# Editing a nanobody against a mycobacterial Clp R domain-containing protein

The target is a Clp R domain-containing protein from Mycobacterium: MLSSDGITSRDLAWALTQLGSAAKRALRRAHDEAYHRQNDHISSLHLLLALMAERSDPVVRALQSRTNGLSALTAAVEEAQGPQRTPRFIHLVYAPNAKSIVFHAARRSKAVGSTDTTPAHMWWALSRHPHSRAGALLFHFDQLDYVERLTQKPF

The starting nanobody, numbered sequentially along its chain: QVQLQESGGGLVQAGGSLRLSCAASGNGFRINYMGWYRQAPGKERELVAGIYSNGKTYYADSVKGRFTISRDNAKNTVYLQMNSLKPEDTAVYYCAVNASDPSDPSYEGGYWGQGTQVTVSS

The two are predicted to dock like this:
Amino acid sequence: MLSSDGITSRDLAWALTQLGSAAKRALRRAHDEAYHRQNDHISSLHLLLALMAERSDPVVRALQSRTNGLSALTAAVEEAQGPQRTPRFIHLVYAPNAKSIVFHAARRSKAVGSTDTTPAHMWWALSRHPHSRAGALLFHFDQLDYVERLTQKPF
Amino acid sequence: QVQLQESGGGLVQAGGSLRLSCAASGNGFRINYMGWYRQAPGKERELVAGIYSNGKTYYADSVKGRFTISRDNAKNTVYLQMNSLKPEDTAVYYCAVNASDPSDPSYEGGYWGQGTQVTVSS
Repeated sequence: MLSSDGITSRDLAWALTQLGSAAKRALRRAHDEAYHRQNDHISSLHLLLALMAERSDPVVRALQSRTNGLSALTAAVEEAQGPQRTPRFIHLVYAPNAKSIVFHAARRSKAVGSTDTTPAHMWWALSRHPHSRAGALLFHFDQLDYVERLTQKPF
Repeated sequence: QVQLQESGGGLVQAGGSLRLSCAASGNGFRINYMGWYRQAPGKERELVAGIYSNGKTYYADSVKGRFTISRDNAKNTVYLQMNSLKPEDTAVYYCAVNASDPSDPSYEGGYWGQGTQVTVSS
């Protein structure tokens, strides 16, 4: 039962302190995706694309084995984000659903006794946001419940 | 900001029917997804049915064939027609909406209703 409402800047700041190195890489990649499209926000789609780009990640490997190498899902996410553009210096903030995904990934990490937030926790949190744009695409490709099952137990 | 108004819950006998409604309002936001979740006592909230702006629908296996989701785009209202209700359908039902800002496609928010009780007695 995950909601994007009521998550404060302080909650996000706390969640960002919990990130392990792989999760930090994913968030930097999500920032770069938004930045190179002149978006004002980091969205759930940027997070999804960033997580999928980590080919060594166990969730990504599992999706790849199930979904024809992820190509159709990747193309749909890229189309939904729009074209590449020349970057500008702009302050990026997290959109409400992206903020909620990051926050609940950190809470999940603590609930399962992990030392830091991992991409698996972010995948779990993403699967618990079916109303987000990223959740909608995962659902369209029959991956939403699968990702939840894959991430139900700690890796 | 998007505001949600849920209605249609109540007490019904097993085998009966209820129709839930959820109207979404908000200045300048596009409603991309509308759906229904439910939470029974002691259980996690689960997706029951959803409808996307392109008309695609989702149903949980436990309700497929009994529940129908529909959408009135002119009113930004989603309906859940619940037929052949069973005691295990007893839960608080929550409307959920995804809305985006057309002027910034990267901005998106998820919104939840306060919930409406559905009780199915034997």

Every structure and binding verdict here comes from prediction, and none has been measured.

## CDR3 near target P96 and N97

Is the mutant with G109->A and G110->S an improvement over the starting nanobody for binding the target?

Yes, a large predicted improvement. The starting design has no reliable placement on the target, whereas this mutant settles into one. In CDR3, binder A109 rests against target P96, while binder S110 hydrogen-bonds to target N97 and to the backbone of target H131. Replacing two glycines probably stiffens the loop as well as adding contacts, though the credit cannot be divided between the edits. This mutant becomes the template, the design on which further edits are made.

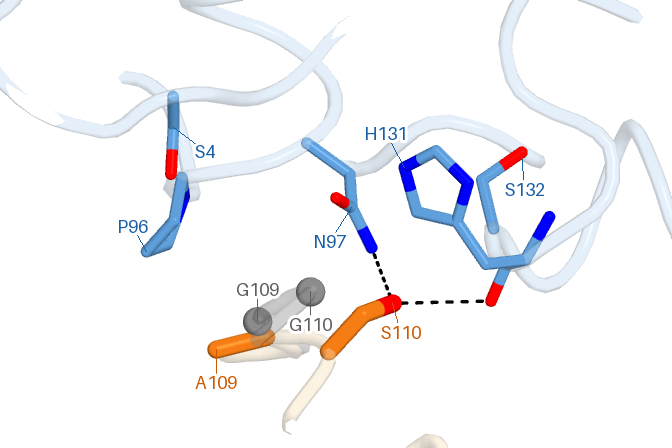
G109->A and G110->S near target P96, N97 and H131, with old side chains gray, new ones orange and target residues blue. Here and below, any dashes link polar atoms that lie close in one sampled model; the text follows the consensus of the predictions, so the two can differ.

Is binding to the target worse or better with Y107->H?

Worse, by prediction. Binder Y107 lies against both H41 and P96 of the target, but H107 keeps only the H41 contact. Neighbouring binder S106 also loses its hydrogen bond to the backbone of target D40. The smaller, more polar ring seems unable to span this patch, so the template keeps Y107.

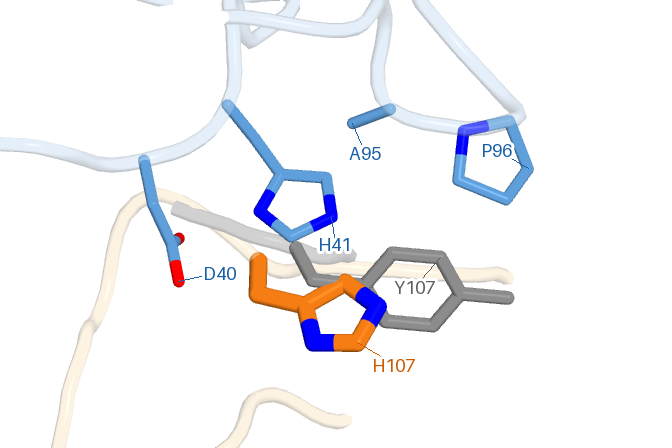
Y107->H beside target D40, H41, A95 and P96.

Is G28->N with S110->G something I'd regret ordering, binding-wise?

Probably, since predicted binding gets worse. Binder position 28, in CDR1, makes no lasting target contact in either form. Binder G110 hydrogen-bonds through its backbone to target S4 and N97, but gives up the serine's hold on target H131, and packing shifts elsewhere. The missing hydroxyl is the likelier cause, although this mutant does not isolate it. Neither edit is kept.

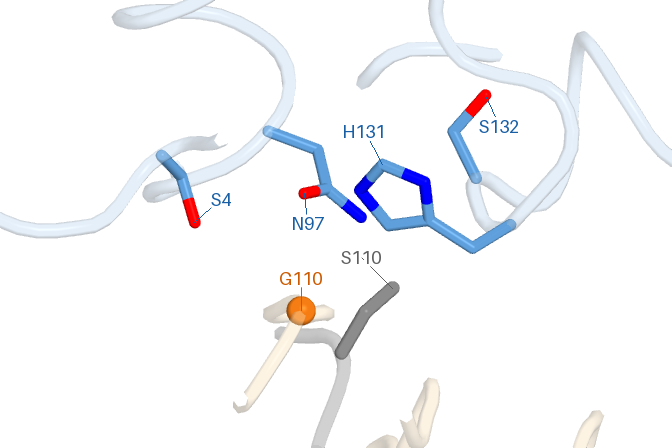
S110->G among target S4, N97, H131 and S132.

## CDR1 near target H131

Might Y33->F make this nanobody a weaker binder of the target?

It is predicted to be stronger, in fact. Binder Y33 sits against target A136, whereas F33 meets target H131. Binder Y37 gains a hydrogen bond to that histidine, and binder N98 now touches it and bonds to target N97. In exchange, binder L47 leaves target F139 and binder Y52 leaves target L137. Removing the hydroxyl may let the ring and its neighbours fit more closely around the histidine. This mutant becomes the template.

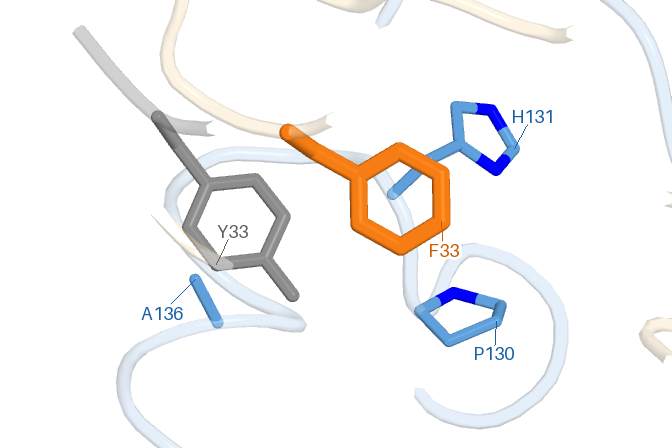
Y33->F near target P130, H131 and A136.

How does predicted affinity change with F33->G?

It falls steeply. Glycine removes the ring that leaned on target H131, and the nanobody can no longer be placed with confidence. Lost packing and a floppier CDR1 could both contribute. The template keeps F33.

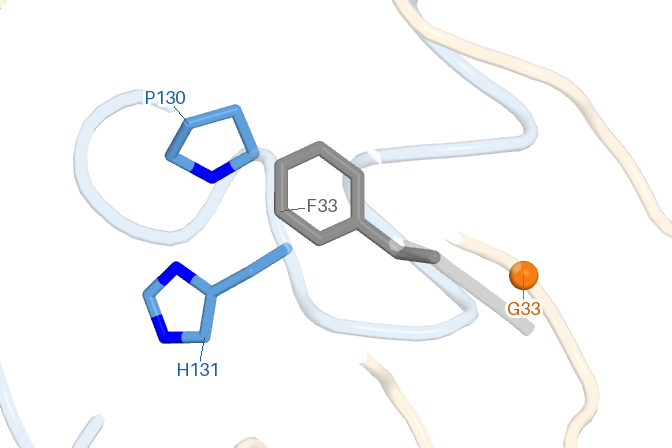
F33->G beside target P130 and H131.

## CDR3 and CDR1 around target H41, P96 and R133

Does the mutant with F33->Y and E108->G improve on the template?

No, it is predicted to be a long step backward, with no dependable binding arrangement. In the template, binder E108 hydrogen-bonds to the side chain of target S44 and the backbones of target S44 and R133, while lying against target N97 and R133. A carboxylate is well suited to accepting such bonds, and glycine offers no substitute.

Restoring Y33 alone would simply recreate the previous template, which does dock, so the collapse points to E108->G. Both edits are dropped.

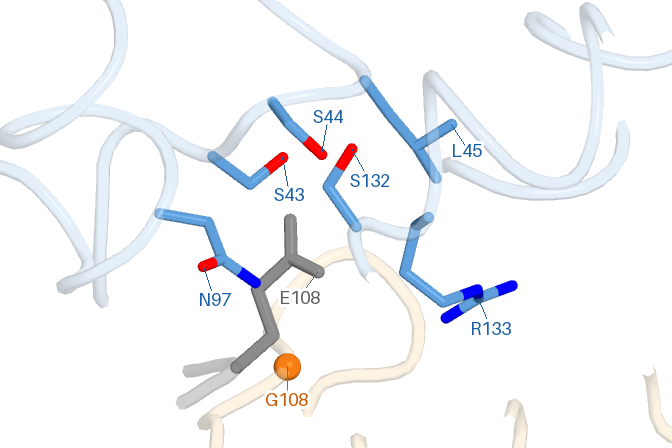
E108->G among target S43, S44, N97 and R133.

With A109->F, is binding expected to be worse or better?

Worse. Binder F109 touches target P96 just as alanine does, without finding another partner. Binder E108 gains a hydrogen bond to target N97, but binder framework residues Y37 and R45 lose touch with target M1. The bulky ring may nudge the nanobody aside where a methyl group is enough. A109 stays.

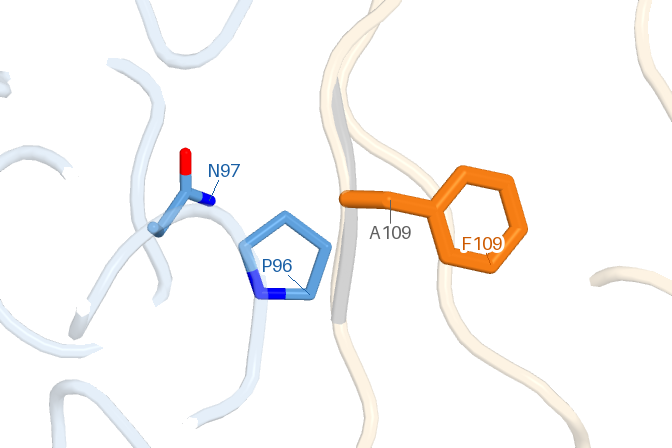
A109->F beside target P96 and N97.

Would I regret ordering the mutant with R30->Y, F33->L and D104->N?

Probably, because modelled binding gets worse. Binder position 30 has no persistent target contact either way. Binder L33 gives up the ring's packing on target H131 and only grazes target S132, R133 and A136. Binder N104 removes a negative charge close to target D40, which sounds helpful, but it also loses the aspartate's hydrogen bond to target H41. Either loss could explain the decline, and the template is unchanged.

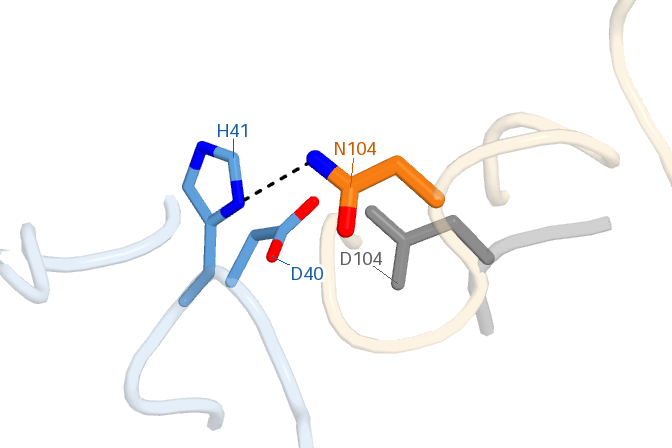
D104->N beside target D40 and H41.

Does P105->A make the nanobody a weaker binder?

Yes, a much weaker one in the prediction. The contacts do not explain the size of the drop: both residues make a backbone hydrogen bond to target R133, and only modest exchanges of bonds occur elsewhere. Proline restricts backbone rotation, so it may hold CDR3 in a shape ready to bind. P105 stays.

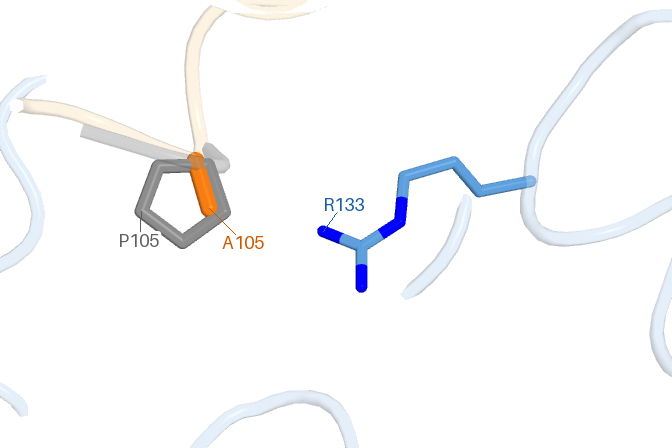
P105->A beside target R133.

## CDR2 and CDR1 along target P130 to H140

What happens to predicted affinity with Y52->H?

It falls. Binder Y52, in CDR2, hydrogen-bonds to the backbone of target P130 and lays its ring against target A136 and F139. H52 instead bonds to the backbone of target A136 and contacts target A136 and H140. Binder Y37 and S110 also lose their bonds to target H131. Histidine seems too short to reproduce the tyrosine's reach, and the edit is dropped.

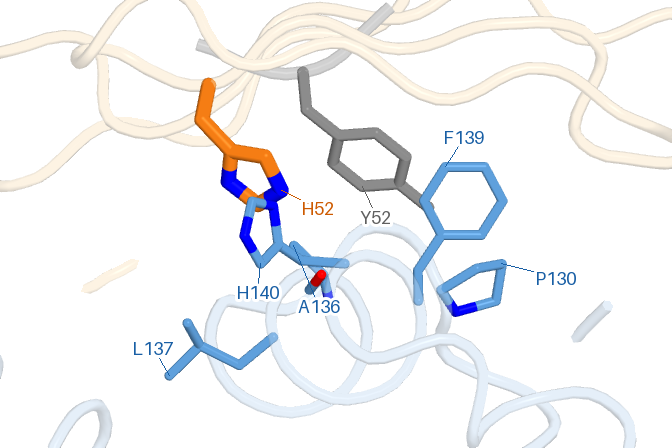
Y52->H among target P130, A136, F139 and H140.

Is the R30->K mutant an improvement over the template?

No, it is predicted to be on par. Neither side chain engages the target consistently, and both are positively charged, so the interface probably changes little. The template keeps R30.

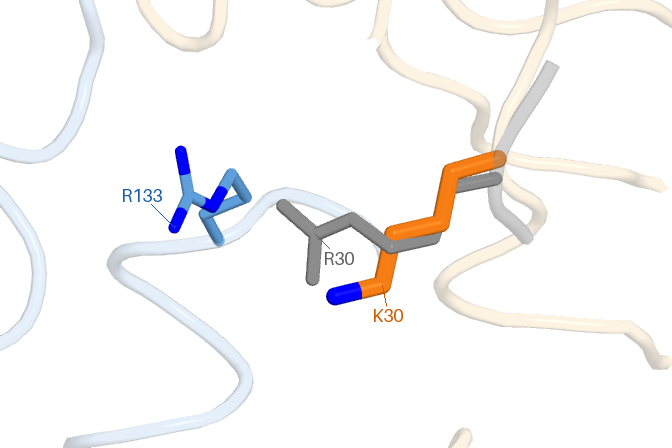
R30->K shown with target R133.

Is binding worse or better with Y52->L?

Computed binding is worse. Leucine contacts target F139 and H140, but its side chain cannot hydrogen-bond to the backbone of target P130. Binder K56 gains a salt bridge with target D142, while binder E108 loses its bond to the backbone of target S44 and binder N98 loses its bond to target N97. Hydrophobic packing alone appears insufficient here, so Y52 stays.

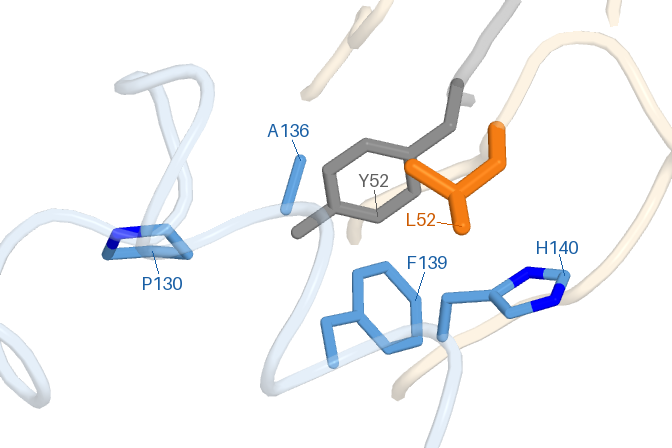
Y52->L among target P130, A136, F139 and H140.

Is Y52->F an edit I'd regret ordering, as far as binding goes?

Very probably, as predicted binding gets far worse. Without the hydroxyl, binder F52 loses the bond to the backbone of target P130 and the contact with target F139, retaining only target A136. Binder N98 and S110 also lose bonds to target N97 and H131, respectively.

Histidine, leucine and phenylalanine all miss the bond to target P130, suggesting that the hydroxyl anchors this position. The contacts do not make clear why phenylalanine fares worst of these. The template keeps Y52.

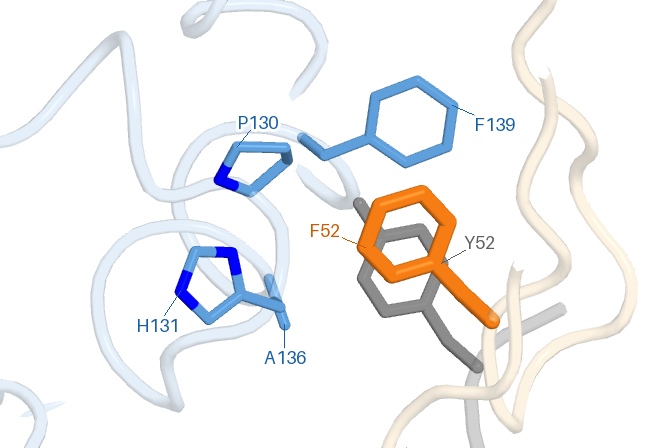
Y52->F near target P130, H131, A136 and F139.

## The loops across the binding face

Could F33->Y, Y52->W and Y107->T together make a weaker binder?

Yes, a far weaker one by prediction, with no trustworthy fit to the target. The edits disturb the template's aromatic contacts at target H131, at target A136 and F139, and at target H41 and P96. Tryptophan may be too bulky for its site and threonine too small for its own, but their effects cannot be separated. None of the edits is kept.

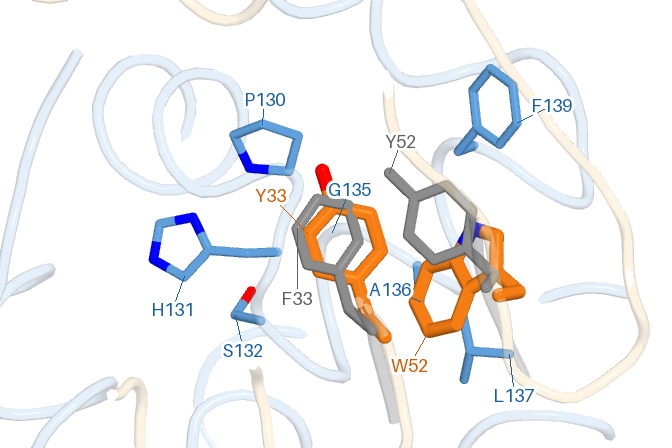
Y52->W and F33->Y, laid onto the earlier design's pose, near target P130, H131, A136 and F139.

How does predicted affinity respond to F33->T, D104->N and S106->N?

It drops sharply, and no convincing complex forms. In the template, binder F33 meets target H131, binder D104 bonds to target H41, and binder S106 nestles against target N39 and H41, bonding to the latter's backbone. Disturbing both histidine patches at once may be too much, though no single edit can be blamed. The template stands.

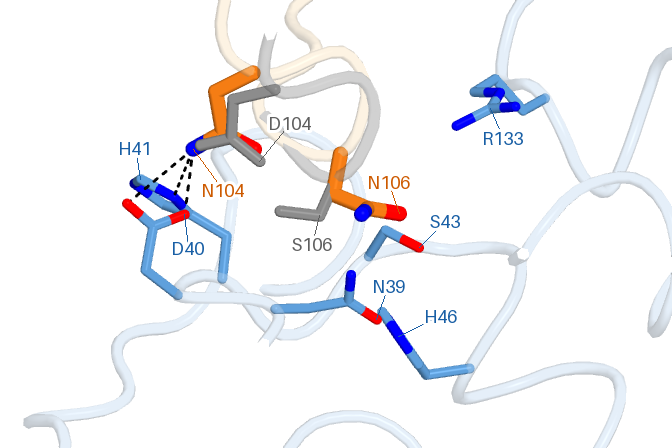
S106->N and D104->N near target N39, D40 and H41.

Is the mutant with E108->D and S110->G an improvement over the template?

No, it is a large predicted step backward. Binder D108 keeps its charge and still bonds to target S44, N97 and R133, but loses the bond to the backbone of S44. Binder G110 only brushes target N97, where serine bonds to both target N97 and H131. Binder S106 also lets go of target H41. A shorter acid and a more flexible backbone may together distort CDR3. Both edits are dropped.

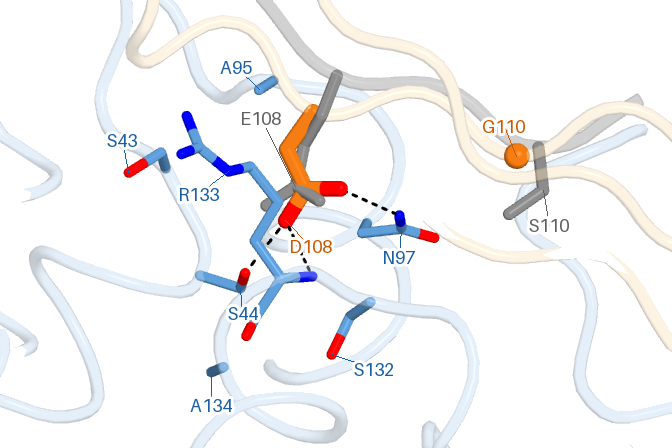
E108->D and S110->G among target S44, N97, S132 and R133.

Is binding worse or better with N54->D, N98->S and D101->R?

Better, according to the prediction. Binder D54 keeps the asparagine's hydrogen bond to target H140, which a charged acceptor might strengthen. The smaller binder S98 retains the bond to target N97 and the contact with target H131, and adds a bond to that histidine's backbone. Binder R101 just skims target H41, where aspartate has no regular contact, and its positive charge might suit the region around target D40.

Elsewhere, binder S110 adds a backbone bond to target N97, while binder Y37 and R45 part from target M1. The gain belongs to the edits as a group, and all three are carried forward.

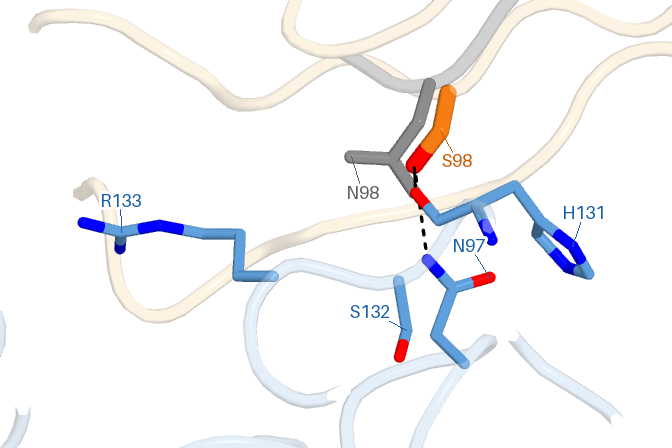
N98->S among target N97, H131, S132 and R133.

## What this target wants from a binder

That last mutant is the best design overall, predicted to bind far better than the start and with a confidently modelled interface. It carries Y33->F, N54->D, N98->S, D101->R, G109->A and G110->S.

Its sequence is: QVQLQESGGGLVQAGGSLRLSCAASGNGFRINFMGWYRQAPGKERELVAGIYSDGKTYYADSVKGRFTISRDNAKNTVYLQMNSLKPEDTAVYYCAVSASRPSDPSYEASYWGQGTQVTVSS

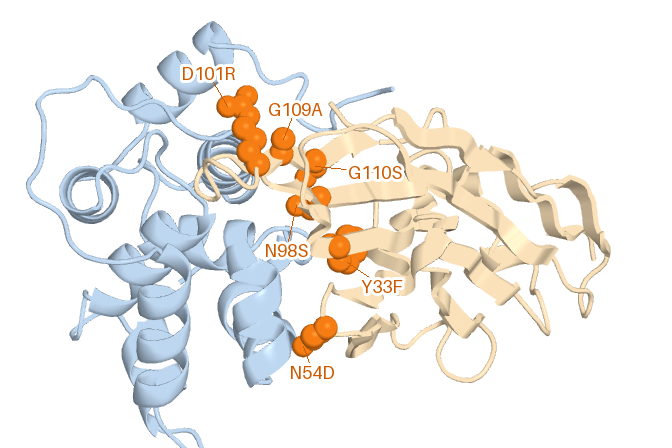
The whole final complex, with the target pale blue, the binder pale orange and side chains that differ from the start as orange spheres.

The predictions favor a well-shaped CDR3 carrying much of the interface. Binder P105 probably sets the loop's shape, Y107 spans target H41 and P96, and the long acidic side chain of E108 reaches target S44 and R133. Small side chains suit the nearby positions: binder A109 against target P96, and binder S98 and S110 bonding to target N97 and H131. Binder D104 and S106 supply polar contacts to target H41, though neither is tested alone.

In the other loops, the predictions favor phenylalanine at binder position 33, against target H131, and tyrosine at position 52, bonding to the backbone of target P130. The same hydroxyl is thus a predicted cost at one site and an asset at the other. Binder D54, K56 and Y58 extend the contact to target F139 and H140, while position 30 tolerates lysine.

The predictions discourage removing the ring at binder position 33, replacing Y52 or P105, shrinking Y107 or E108, and adding bulk at position 109. Every mutant that introduces a glycine into these contacting loops is predicted to bind more weakly.